# Tuning an antibody against a DUF2795 protein

The starting design is an antibody Fv whose loops rest against the helices and loops of a DUF2795 domain-containing protein from Burkholderiaceae.

Target sequence: MTASGIPGESIDLQIADVLSEVQFPTNKDALVDAAREAGASNEVLAMLDGMPEQDYIDIESVTRLIGGSFSPGLGI

Starting design: VH: QVQLVQSGAEVKKPGASVKVSCKASGYDIESAIMHWVRQAPGQGLEWMGETILFFGKETYNEKFKGKATMTRDTSTSTAYMELSSLRSEDTAVYYCTIETVSPAYFTYWGQGTLVTVSS VL: DIVMTQTPLSLSVTPGQPASISCRSSQSLVRPLVPPLLEWYLQKPGQSPKLLIYKVSNRFSGVPDRFSGSGSGTGFTLKISRVEAEDVGVYYCFQFSFSPFTFGGGTKLEIK

In silico complex, binder last:
């Protein structure tokens, strides 16, 4: 969590970390596999596995679907 | 060809409610994120909220929580926004717009729905 | 909320001359592994807004190359190298990095 301990921020940061080395475009199964190999939490893995079956062209397309809203100040 | 067609203009008295519809055609609405943007007369654009249509997950701009309610009906490819307890300052054009998931930006816009609130 | 401040509020430009519009965010728009999601929209009179630029500097399909975007962190610029009559309207910057997503106040471009 940032200074306020916002849960969505924590999940978004975990997603960004576990997918940092993924090459896009990719698919859901590859994202789940990469996140598992990177040590993602069961919560993150479940969120990724619940996404639509489609191609994902960049990390924004993933975080827009399962990421939480960022509060101002995150990413400074 | 993708189109977003919104319901027609509305004139309402203070305290009433209005429900604006936004029907999508030519696009798989379940793969999109629907956004609502308002523009008061002579004013700029203001983001109101979004619905991730696959999950039915809504995120509101806090300014509009309790004022706006966003819903969707995937069987008719239609998104809705209801405004409650209307006041004169709710007079605006209300746009629906689709964010394609990749890249994230507003690709298709409805024509806008003018809601006029007057006593 | 992130406040997006546009300057100037209006421009009056002779056709063929350049124009420059500034947009400053109250906080950095940088997210982990994501470039700043800073966008520019043009709303022509009586029309819905239309996308010009996304991710700071990428022109949307069909947008003339006289439009360019630049910037980083908190400061962003839209440039039009040679203004044409069809460029008239109100330009909005939009930050799409942090909810609630926010537009700038708009810059009206007119031909003189």
């Amino acid at each position: 969590m940032t200074a306020s301990g916002i849960p969505g921020e924590s999940i978004d940061l975990q997603i960004a970390d576990v997918l940092s080395e993924v090459q896009f475009p990719t698919n859901k199964d590859a994202l789940v596999d990469a996140a598992r190999e990177a040590g993602a939490s069961n919560e993150v893995l479940a969120m990724l596995d619940g996404m639509p079956e489609q191609d994902y062209i960049d990390i924004e397309s993933v975080t827009r679907l399962i990421g939480g809203s960022f509060s101002p100040g995150l990413g400074i | 060809q993708v189109q977003l067609v919104q319901s027609g203009a509305e004139v309402k008295k203070p305290g009433a409610s209005v429900k604006v519809s936004c029907k999508a055609s030519g696009y798989d609405i379940e793969s999109a994120i629907m956004h609502w943007v308002r523009q008061a007369p002579g004013q700029g654009l203001e983001w109101m909220g979004e619905t991730i249509l696959f999950f039915g997950k809504e995120t509101y701009n806090e300014k509009f929580k309790g004022k706006a309610t966003m819903t969707r009906d995937t069987s008719t490819s239609t998104a809705y926004m209801e405004l409650s307890s209307l006041r004169s300052e709710d007079t605006a054009v209300y746009y629906c717009t689709i964010e394609t998931v990749s890249p994230a930006y507003f690709t298709y816009w409805g024509q806008g729905t003018l809601v006029t609130v007057s006593s | 909320d992130i406040v997006m401040t546009q300057t100037p509020l209006s421009l009056s430009v002779t056709p063929g001359q350049p124009a420059s519009i500034s947009c400053r965010s109250s906080q950095s728009l940088v997210r982990p592994l994501v470039p700043p999601l800073l966008e520019w929209y043009l709303q022509k009179p009586g029309q819905s807004p239309k996308l010009l630029i996304y991710k700071v500097s990428n022109r949307f399909s069909g947008v003339p190359d006289r439009f360019s975007g630049s910037g980083s962190g908190t400061g962003f610029t839209l440039k039009i190298s040679r203004v044409e009559a069809e460029d008239v309207g109100v330009y909005y910057c939009f930050q799409f990095s942090f909810s609630p997503f926010t537009f700038g106040g708009g810059t009206k471009l007119e031909i003189k």

Every structure and outcome here is computed, and none has been confirmed by experiment. Numbering runs sequentially along each chain; H: and L: mark the binder's heavy and light chains, and target residues have no prefix.

Target R64 forms salt bridges with H:E50 and H:E99, with H:I33 and L:F96 alongside. L:K55 pairs with D58 and E60, while H:F54 and H:F55 lie against P52 and G50.

## R to L at position L:31

Does this mutation weaken or strengthen the predicted association? It does neither, so the starting design stays. The arginine's contact with F70 disappears and the pose shifts, suggesting that this contact is dispensable.

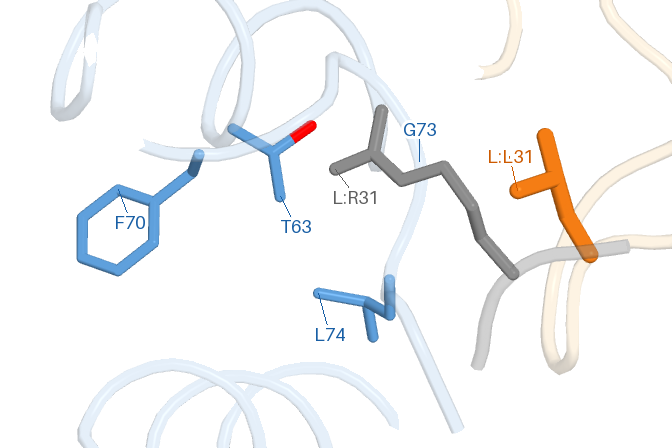
R (gray) to L (orange) at position L:31, with target T63, F70, G73 and L74 in blue. These views use one predicted model apiece and draw its polar contacts as dashes; the description keeps to bonds found in a majority of the models.

## E to T at position H:99

Would this variant be a stronger or a weaker candidate for binding? Weaker, by prediction, and it is dropped. No reliable pose emerges, plausibly because a short, neutral threonine cannot replace the salt bridge to R64.

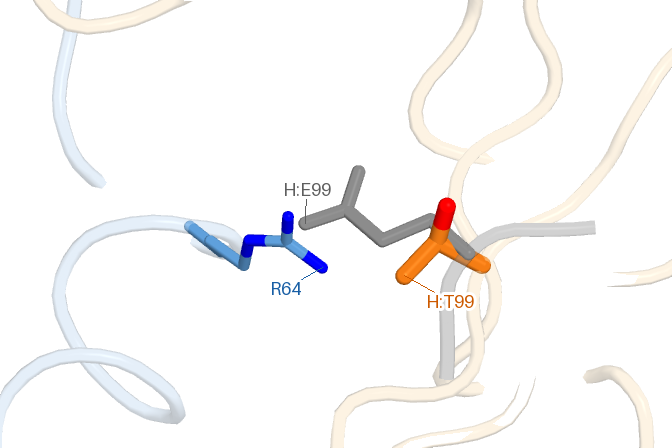
E to T at position H:99, with target R64.

## L to E at position L:33

Is modelled binding worse or better with glutamate here? About the same, so leucine stays. Contacts with A16 and S20 vanish, as do the salt bridges of L:K55, but a new bridge from L:R31 to E60 may compensate.

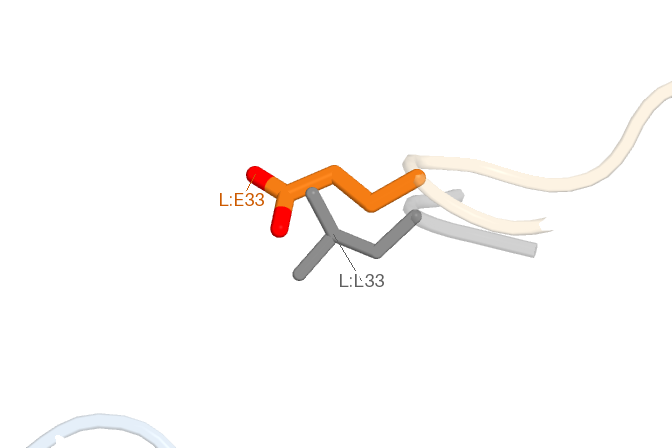
L to E at position L:33, with the old binder overlaid on the new pose and no target residue near enough to draw.

## T to S at position H:59, P to F at position H:103

Does this pair loosen or tighten the computed association? Neither, and it is set aside. H:T59 only grazes S69, and H:P103 and both replacements lack a steady partner, which may explain the indifference.

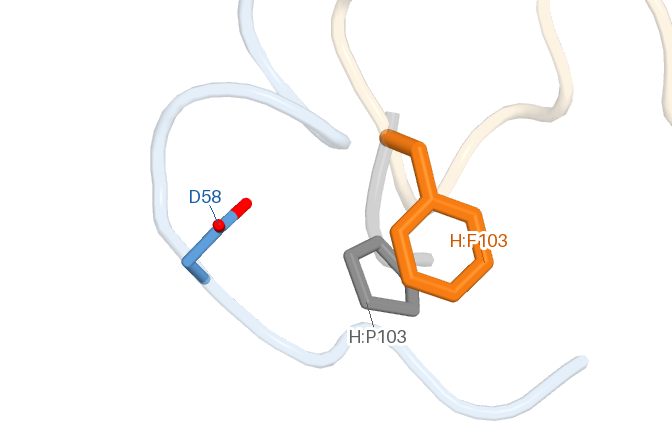
P to F at position H:103, with target D58.

## F to T at position H:55, P to S at position L:35, S to L at position L:99

Would these mutations make a stronger or a weaker candidate? Stronger, the prediction suggests, and this becomes the running best. In a shifted pose, L:S35 makes a backbone hydrogen bond to E60, where proline had no steady contact. H:T55 gives up G50, and L:L99 merely brushes F70. This step alone cannot apportion the credit.

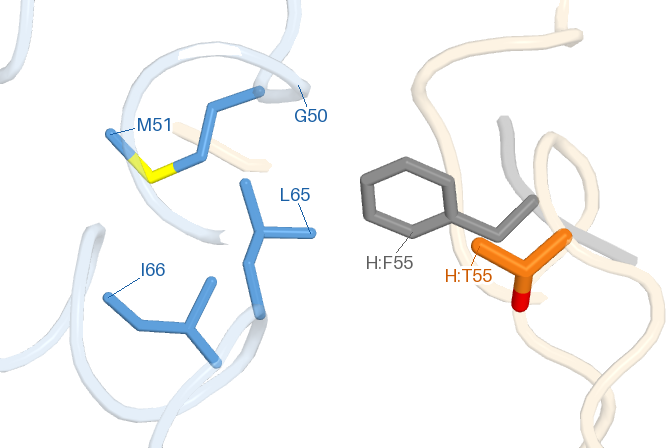
F to T at position H:55, with target G50, M51, L65 and I66.

## E to L at position H:99, S to E at position H:102, L to I at position L:37

Is predicted binding worse or better with these together? Far worse, and all are discarded. Without a trustworthy pose, only the old contacts offer clues. The H:99 salt bridge to R64 becomes impossible, an acid replaces the serine bonded to the backbone of D55 and I57, and the leucine against E60 and R64 changes shape. Any of these could contribute.

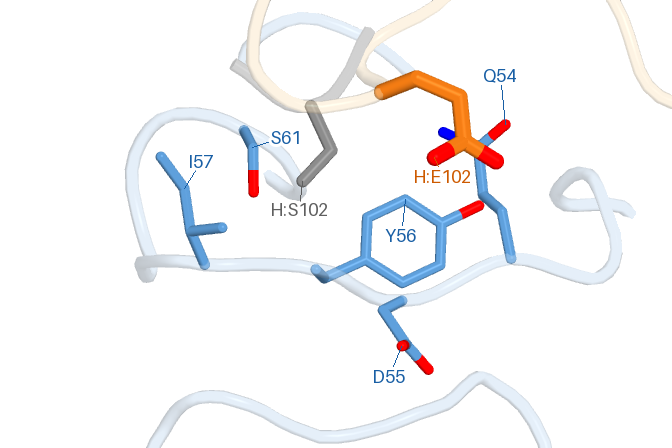
S to E at position H:102, with target Q54, D55, Y56, I57 and S61.

## T to F at position H:55

Does restoring phenylalanine weaken or strengthen the modelled association? It strengthens it, giving a new running best. The ring reaches G50, I66 and I76, probably burying nonpolar surface that threonine misses. The earlier gain therefore seems to come from one or both light-chain mutations.

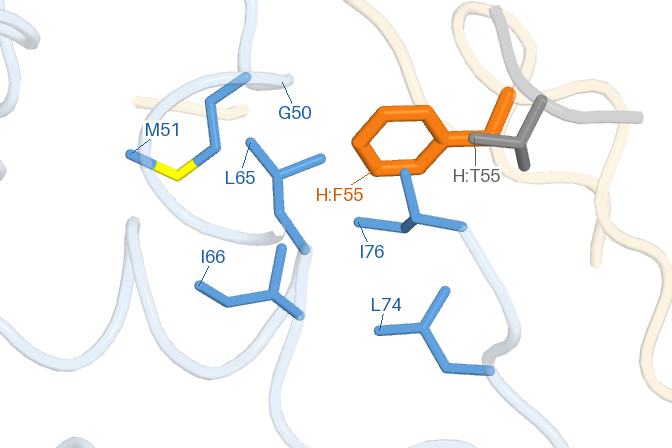
T to F at position H:55, with target residues including G50, I66 and I76.

## F to R at position L:96

Would arginine make a stronger or a weaker candidate? Much weaker, as computed, so phenylalanine stays. A ring lying against R64 gives way to a nearby positive charge, and the two arginines presumably repel.

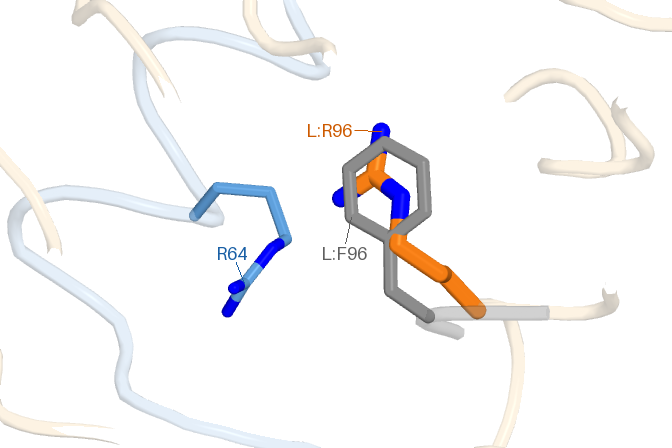
F to R at position L:96, with target R64.

## F to Y at position H:55

Is expected binding worse or better with tyrosine? Essentially unchanged, and the running best stands. Tyrosine keeps G50 but loses I66 and I76, perhaps offset by new light-chain contacts with I59 and T63.

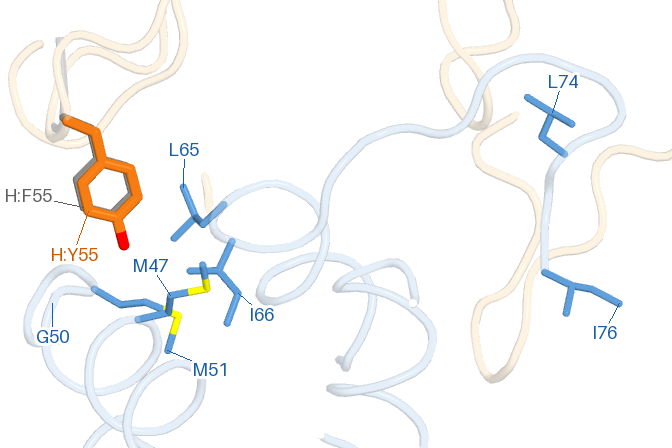
F to Y at position H:55, with target residues including G50, I66 and I76.

## S to L at position H:31, V to L at position L:34

Do these leucines weaken or strengthen the predicted association? They strengthen it, and both carry forward. H:L31 meets P52, whereas serine only skimmed Q54. L:L34 trades valine's contact with E60 for D12, A16 and I59. Longer nonpolar side chains may fill the interface better, though neither is tested alone.

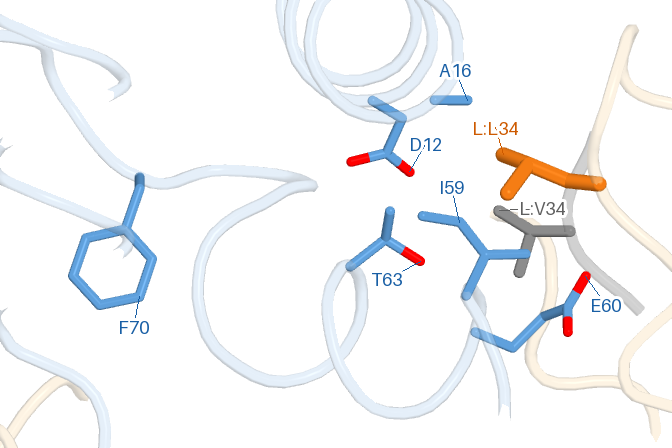
V to L at position L:34, with target residues including D12, A16, I59 and E60.

## F to Y at position H:55, S to G at position L:35, K to V at position L:55

Would this combination be a stronger or a weaker candidate? Far weaker in the model, and it is dropped. The pose shifts, H:Y55 moves to L65, glycine loses the hydrogen bond to E60, and valine forfeits the salt bridges to D58 and E60. Since tyrosine alone was tolerated earlier, the lost polar contacts are the likelier cause.

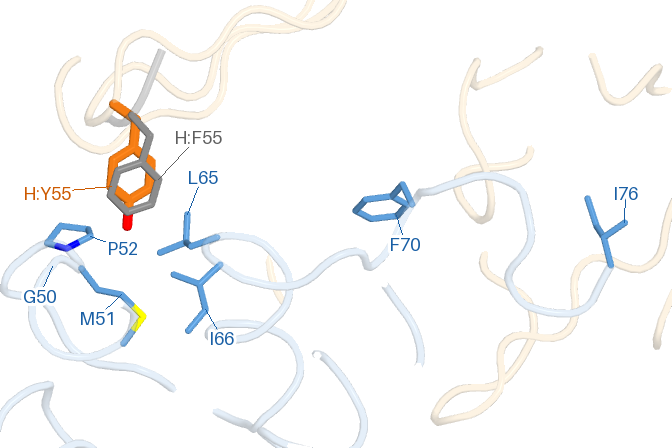
F to Y at position H:55, with target residues including G50, L65, I66 and F70.

## L to F at position L:34, F to L at position L:96

Is computed binding worse or better after this swap? Worse, so it is not kept. L:F34 adds E60 and T63 to leucine's contacts, but L:L96 hardly reaches R64, and L:L37 loses that residue too. Looser packing around R64 may outweigh the additions.

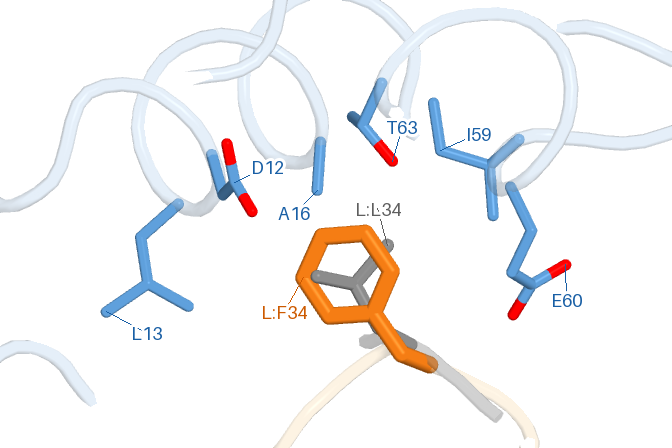
L to F at position L:34, with target D12, L13, A16, I59, E60 and T63.

## A to E at position H:104

Does glutamate here weaken or strengthen the modelled association? It strengthens it and joins the running best. Alanine grazes S61 and R64, while glutamate has no lasting partner, so direct contacts do not explain the gain. The effect may be indirect: H:H35 now hydrogen-bonds to R64, and H:I33 reaches L65.

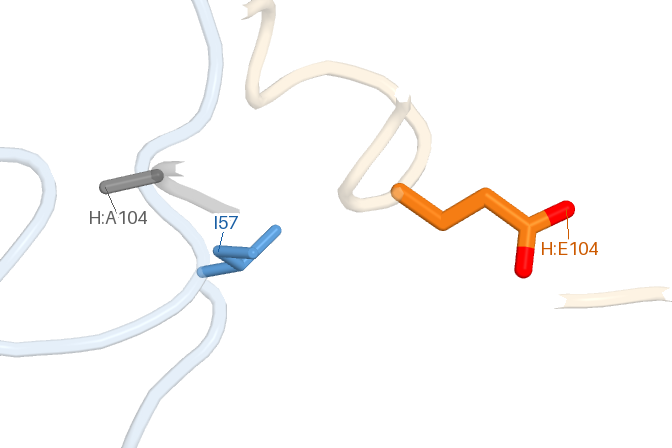
A to E at position H:104, with target I57 and the old binder overlaid on the new pose.

## F to V at position H:54, L to F at position L:37

Would this pair give a stronger or a weaker candidate? A much weaker one is predicted, and neither mutation is kept. H:V54 retains P52 but loses M51, while L:F37 touches E60 and R64 as leucine does. Lost coverage or crowding might contribute, but the contacts hardly explain so large a drop.

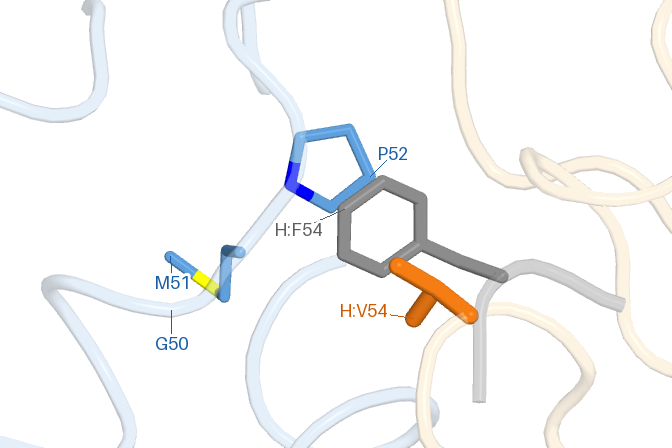
F to V at position H:54, with target G50, M51 and P52.

## L to Q at position L:33

Is predicted binding worse or better with glutamine? Neither, so leucine remains. Glutamine holds A16 but releases L13 and D17, and L:P32 picks up L13. As with glutamate, neighbours appear to compensate.

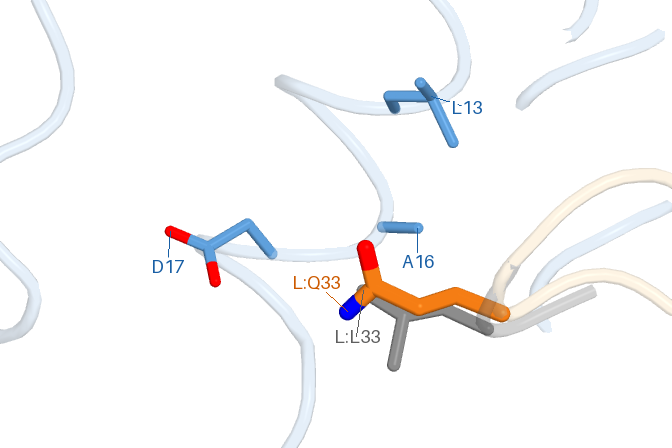
L to Q at position L:33, with target L13, A16 and D17.

## S to Q at position H:102, L to H at position L:34, F to W at position L:96

Does this step weaken or strengthen the computed association? It weakens it greatly, and the running best stands. H:Q102 leaves Q54 and only brushes D55 and I57. L:H34 loses A16 but hydrogen-bonds to T63. L:W96 still meets R64, though L:L37 no longer does. The larger side chains may disturb the fit, but none can be singled out.

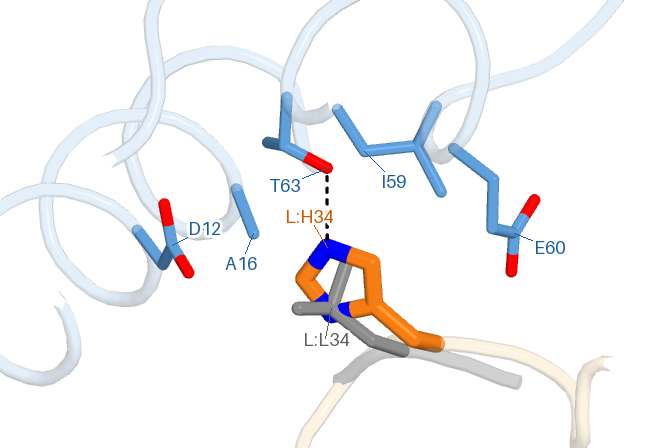
L to H at position L:34, with target D12, A16, I59, E60 and T63.

## The resulting design

The overall best design: VH: QVQLVQSGAEVKKPGASVKVSCKASGYDIELAIMHWVRQAPGQGLEWMGETILFFGKETYNEKFKGKATMTRDTSTSTAYMELSSLRSEDTAVYYCTIETVSPEYFTYWGQGTLVTVSS VL: DIVMTQTPLSLSVTPGQPASISCRSSQSLVRPLLSPLLEWYLQKPGQSPKLLIYKVSNRFSGVPDRFSGSGSGTGFTLKISRVEAEDVGVYYCFQFSFLPFTFGGGTKLEIK

It carries S to L at position H:31, A to E at position H:104, V to L at position L:34, P to S at position L:35 and S to L at position L:99. Its predicted binding is far better than the start's, and its interface is modelled with confidence.

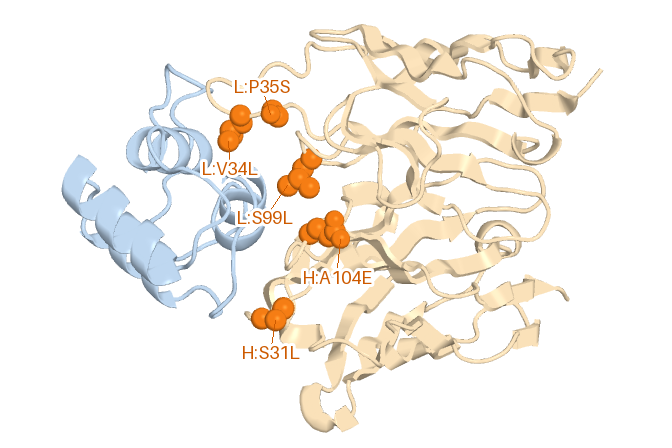
The final complex, with the target pale blue, the binder pale orange and side chains that differ from the start as orange spheres.

## What this target wants

The predictions favor surrounding R64 with acids at H:50 and H:99, phenylalanine at L:96 and leucine at L:37. For the acidic D58 and E60, they favor designs with lysine at L:55 and serine at L:35. An aromatic ring at H:55 suits the patch around G50, and the best design also covers nonpolar surface with H:F54, H:L31 and L:L34. Several of these preferences rest on combined mutations, and H:50 is never varied. Glutamate at H:104 is favored without steady contact, while L:31 and L:33 tolerate the changes tried.

The predictions argue against placing positive charge beside R64, removing the acid at H:99, stripping D58 and E60 of partners without replacement, or shrinking the rings at H:54, H:55 and L:96.